# Shaping a nanobody against a Kordiimonas receiver domain

The target was a response regulator receiver domain-containing protein from Kordiimonas, possibly just one domain of it.

Target sequence: MTLNICLIEDDPTIRKALSKVLEREGHFVAVCSNGREGLNIASSRPFDLVITDIIMPEVEGIEVIQKLRQHQPDLRIIAMSGGGRVGNTDFLEIAKSIGAHEVLYKPVTRTEVMQAIERCMAQ

Starting nanobody, a VHH of 116 residues: EVQLVESGGGLVQAGGSLRLSCAASGSTFNILMMGWYRQAPGKQRVVVASIFNDGSPFYSNSVKGRFTISRDNAKNTVYLQMNSLKPEDTAVYYCWLLNRGGELYWGQGTQVTVSS

The site joined two helical stretches of the target, I62 to Q70 and D90 to I98, with nearby loop residues I55, E58 and V59. It offered hydrophobic side chains bordered by polar and charged ones. Numbering runs sequentially along each chain, and every swap was in the binder.

All structures and binding changes here were computed, and none was confirmed by measurement. Each candidate was compared with the working design, the best one so far.

## L98V

We began in CDR3, where L98 grazed target I62 and F91. With L98V, predicted affinity fell. No reliable binding pose emerged, perhaps because the shorter valine underfilled a hydrophobic space. Leucine stayed.

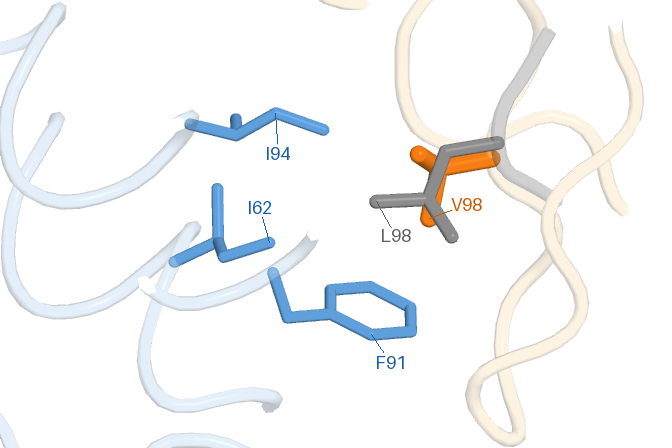
L98V beside target I62, F91 and I94, with the old side chain gray, the new one orange and target residues blue. Throughout, dashed lines are the polar contacts of just the one model drawn; some don't hold up in repeat predictions, and the text doesn't count them.

## R100M

R100, also in CDR3, formed a salt bridge with target E63 and a backbone hydrogen bond with target V59. Modeling suggested that, upon R100M, the binder lost much of its affinity. The complex could not be placed with confidence. Methionine has no charge to pair with glutamate, which likely explained the loss, and arginine remained.

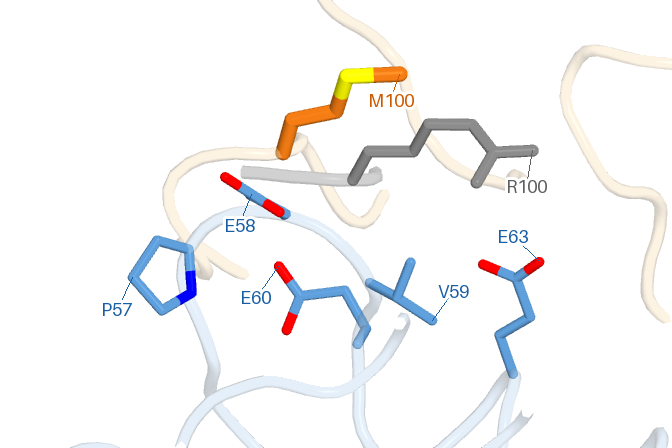
R100M near target E58, V59, E60 and E63.

## S56Q

Let's talk about S56Q in CDR2, where serine hydrogen-bonded to target Q66. The swap helped predicted binding and entered the working design. Glutamine kept that bond and also rested against target Q66 and Q70, so its extra reach apparently added packing without sacrificing polarity.

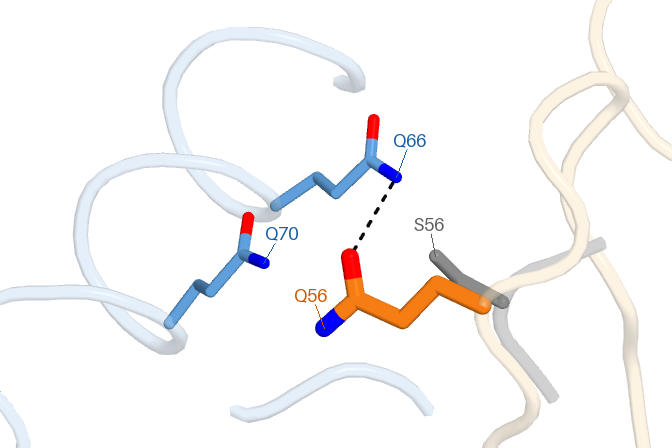
S56Q with target Q66 and Q70.

## L98G

Back in CDR3, L98 now brushed target V59, I62, F91 and I94. L98G sent predicted binding far below that of the working design and was dropped. No convincing pose remained. As with valine, lost hydrophobic bulk was a plausible cause, and glycine may also have loosened the loop.

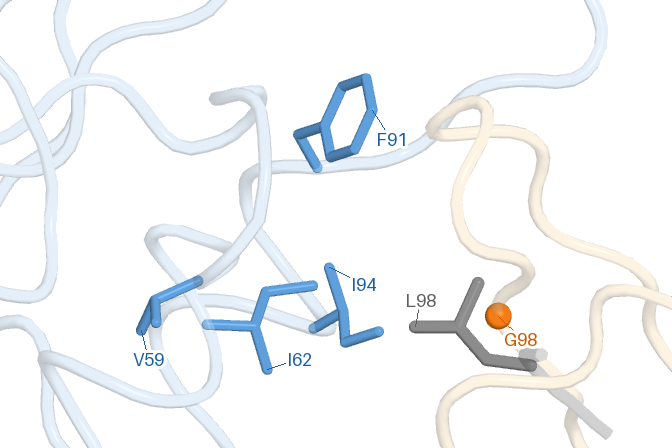
L98G among target V59, I62, F91 and I94.

## Q56L/N99L

Q56 hydrogen-bonded to target Q66 and leaned on it and Q70, while N99 in CDR3 skimmed target V59. Relative to the working design, Q56L/N99L was predicted to bind worse and was set aside. Both leucines kept the nonpolar contacts, but the hydrogen bond vanished, as did a salt bridge from binder D54 to target K67. Those polar losses may have mattered, though neither swap was tested alone.

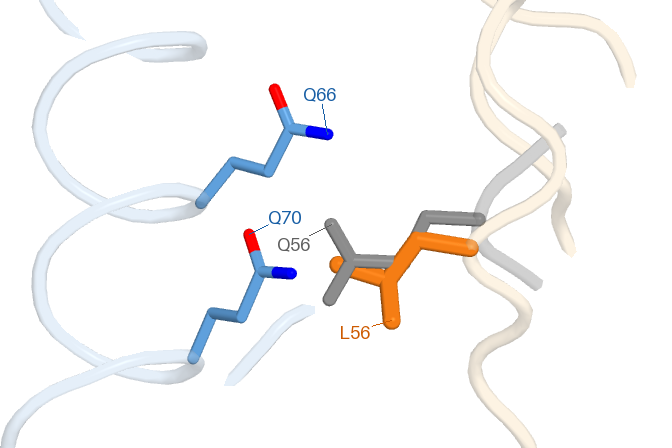
Q56L with target Q66 and Q70.

## L32K/G102F

L32 in CDR1 lay against target I62 and E63, and G102 in CDR3 just reached target V59 and F91. When L32K/G102F was introduced, the modeled complex was far weaker, and we kept neither swap. The pose became uncertain. A charge beside hydrophobic I62, a ring where glycine had been, or both could have been responsible.

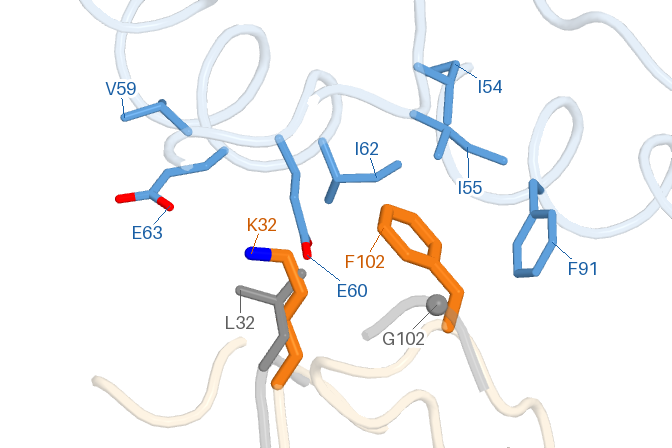
L32K/G102F around target V59, I62, E63 and F91.

## L98F/R100L

L98 still made its light hydrophobic contacts, and R100 paired with target E63. With L98F/R100L, predicted affinity fell sharply, so the working design stood. There was no dependable pose. Losing arginine had already been costly on its own, so we could not tell whether phenylalanine added harm.

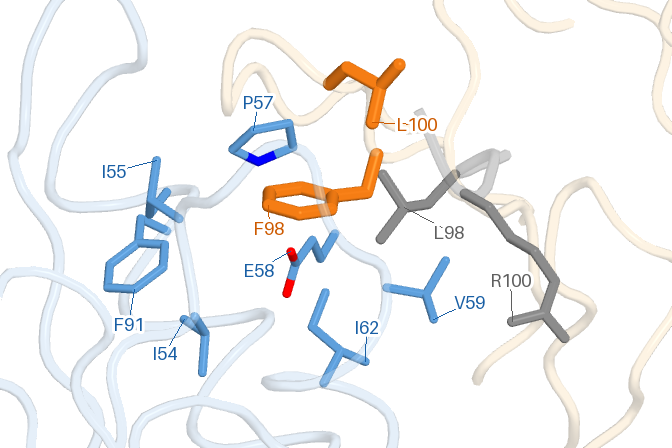
L98F/R100L near target V59, I62 and F91.

## S50T/L104M

S50 in CDR2 lightly met target S97 and I98, while L104 in CDR3 sat against target D90. Modeling suggested that, upon S50T/L104M, the binder lost affinity, and the pair was discarded. Threonine touched what serine had, methionine added target F91 and I94, and binder L98 settled against F91. This broader packing did not explain the decline.

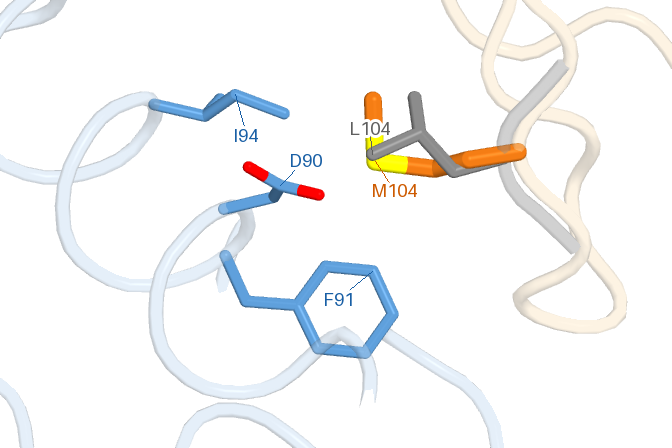
L104M with target D90, F91 and I94.

## N99Q/G101S

Now consider N99Q/G101S in CDR3, where N99 skimmed target V59 and G101 had no lasting contact. The pair helped predicted binding and was carried forward. Q99 still skimmed V59, S101 grazed target E58 and R85, and binder L104 gained packing against target I94. A better-seated loop was one possible reason, but the credit belonged to the pair.

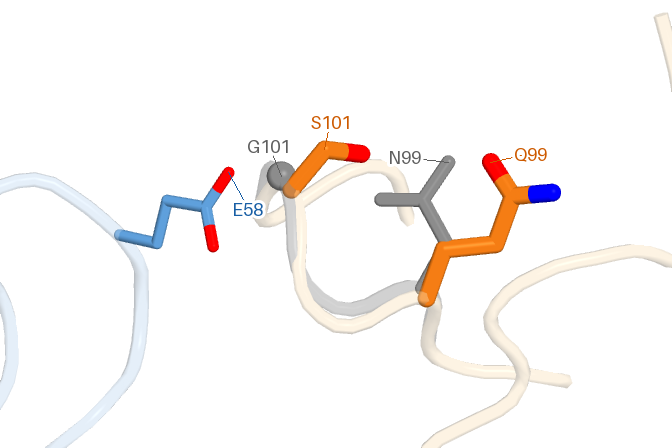
N99Q/G101S with target E58.

## F58V/G102L

F58 in CDR2 rested on target Q66 and I98, and G102 brushed target V59, R85 and F91. F58V/G102L put predicted binding far below the working design's, and neither swap survived. No clear pose was found. Valine may have given up useful aromatic surface, while leucine may have crowded the loop.

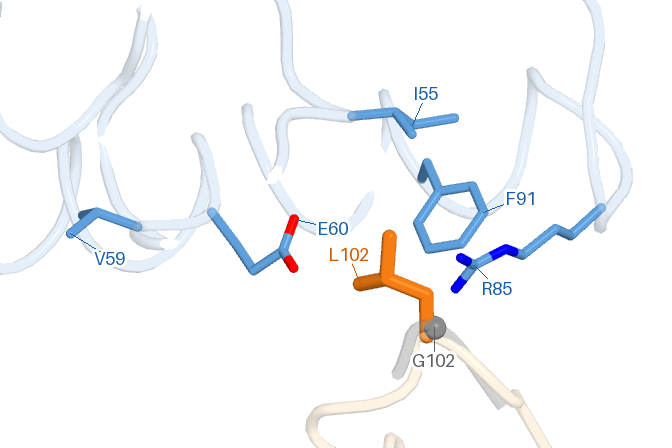
G102L near target I55, V59, E60, R85 and F91.

## L98I/G102H

L98 lightly touched target V59, I62, F91 and I94, and G102 did the same with target V59, R85 and F91. Relative to the working design, L98I/G102H was expected to bind far worse and was rejected.

The new isoleucine packed against target F91 and I94. Histidine lay against target I55 and E60 and hydrogen-bonded to E60, which binder L32 also reached. However, binder R100 lost its backbone bond to target V59, and binder L104 left target I94. The new contacts seemed to come at the price of displacing CDR3.

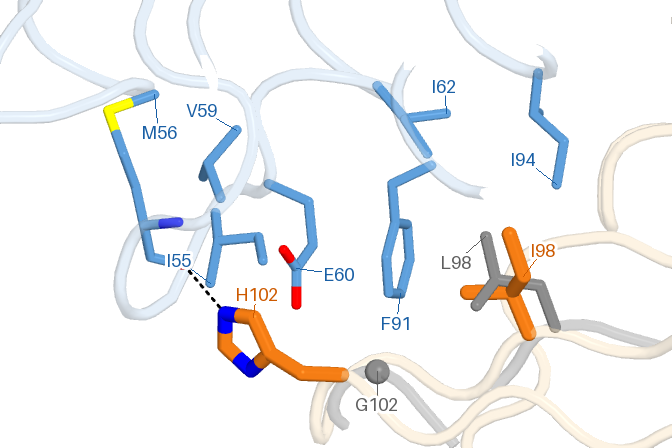
L98I/G102H among target I55, V59, E60, F91 and I94.

## M33L/G102A

M33 in CDR1 pressed on target I94, while G102 kept its glancing contacts. When M33L/G102A was introduced, the modeled complex was tighter, and it became the working design.

L33 lightly touched target I62, I94 and I98, and A102 grazed target I55, V59 and F91. Binder R45 gained a salt bridge to target E93, and binder L98 packed against target V59. These modest hydrophobic swaps may together have improved the overall fit.

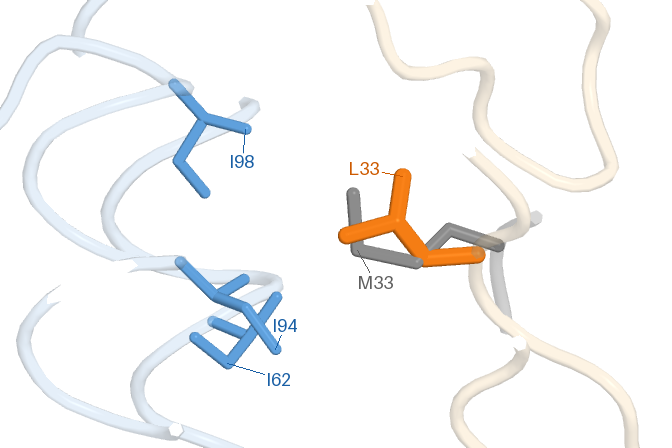
M33L with target I62, I94 and I98.

## S50T

S50 still sat at the edge of target S97 and I98. With S50T alone, predicted affinity stayed about where it was, so serine remained. Threonine made the same faint contacts, and binder L33 packed against target I62. This apparent indifference pointed to L104M as the likelier liability in the earlier pair, although the background had since changed.

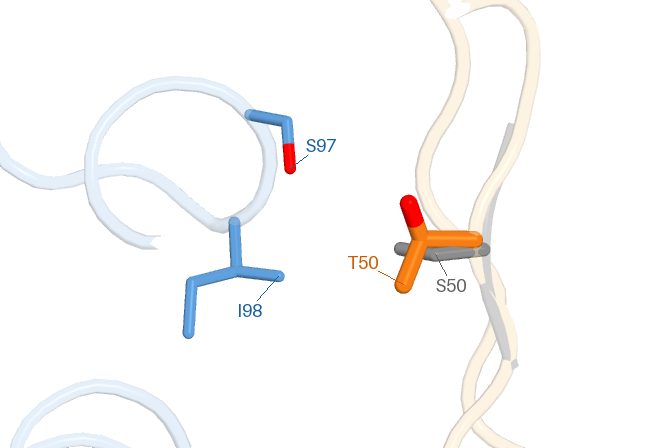
S50T with target S97 and I98.

## F58D/L104I

F58 covered target I98, and L104 lay against target D90 and I94. Modeling suggested that, upon F58D/L104I, the binder lost a great deal of affinity, and the candidate went no further. Aspartate still met I98, but isoleucine shifted to target F91, and binder D54 lost its bridge to target K67. A charge against a hydrophobic residue and altered branching at 104 were both plausible causes.

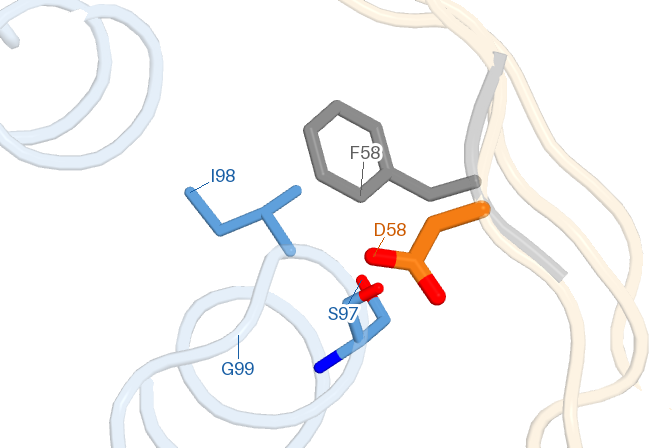
F58D near target S97, I98 and G99.

## L33M/S101G

Take L33M/S101G, which restored two starting residues. L33 had grazed target I62, I94 and I98, and S101 target E58. The pair badly hurt predicted binding and was not adopted.

M33 packed on target I94, G101 made a backbone hydrogen bond to target E60, and binder L104 reached target F91. But binder R45, D54 and R100 lost their respective links to target E93, K67 and V59. This suggested that L33, S101 or both supported contacts elsewhere.

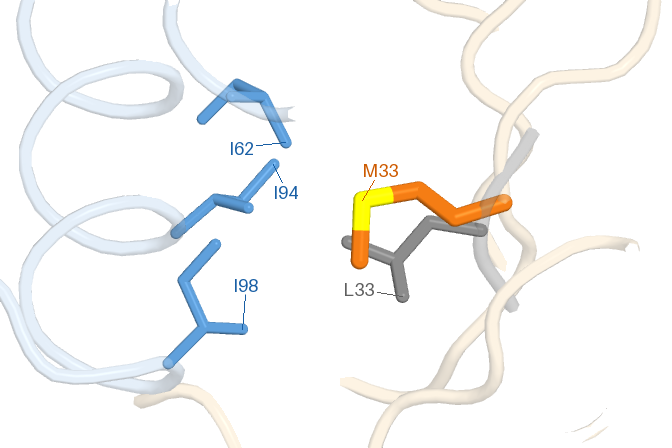
L33M with target I62, I94 and I98.

## A102W

A102 made slight contact with target I55, V59 and F91. A102W drove predicted binding far below that of the working design, and alanine stayed. No trustworthy pose remained. Tryptophan probably did not fit, consistent with the poor predictions for pairs carrying phenylalanine, leucine or histidine here.

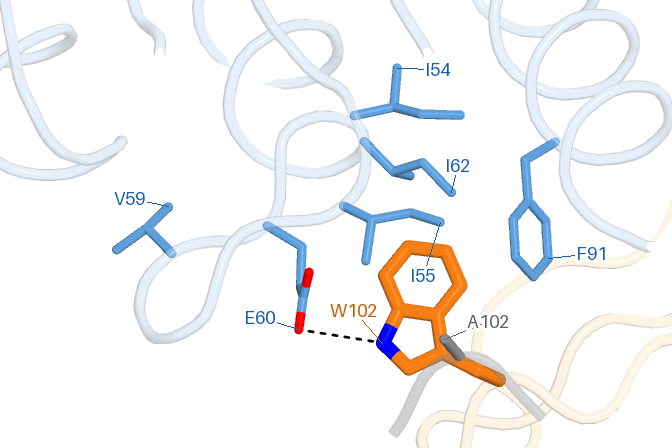
A102W near target I55, V59, E60, I62 and F91.

## What the target wanted

The best design carried M33L/S56Q/N99Q/G101S/G102A. It was predicted to bind far better than the start, with a confidently modeled interface.

Final sequence: EVQLVESGGGLVQAGGSLRLSCAASGSTFNILLMGWYRQAPGKQRVVVASIFNDGQPFYSNSVKGRFTISRDNAKNTVYLQMNSLKPEDTAVYYCWLLQRSAELYWGQGTQVTVSS

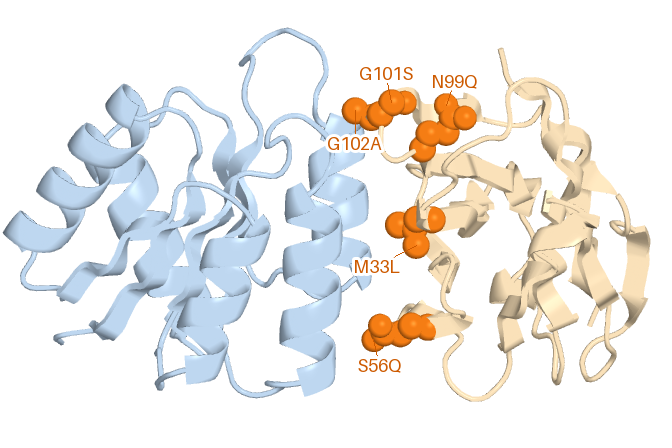
The final complex, with the target pale blue, the binder pale orange and side chains changed from the start as orange spheres.

The predictions favored hydrophobic cover for target V59, I62, I94 and I98, supplied by binder L32, F52, F58, W96, L98 and L104. Framework V47 and W106 extended the packing to target E93, S97 and D90. Around that core, they favored matched polar partners: binder R100 for target E63, R45 for target D90 and E93, D54 for target Q66 and K67, and Q56 for target Q66 and Q70. Binder positions 45, 47, 52, 54, 96 and 106 were never varied, so their roles rested on modeled contacts alone.

The clearest preferences were for arginine at binder position 100, leucine at 98, glutamine at 56 and a small residue at 102. L33, Q99, S101 and A102 were supported only in pairs. The predictions argued against shrinking L98, removing the charge of R100, adding bulk at 102 and, less certainly, placing charges at 32 or 58. Extra contacts alone did not ensure better predicted binding, especially when existing hydrogen bonds and salt bridges were lost.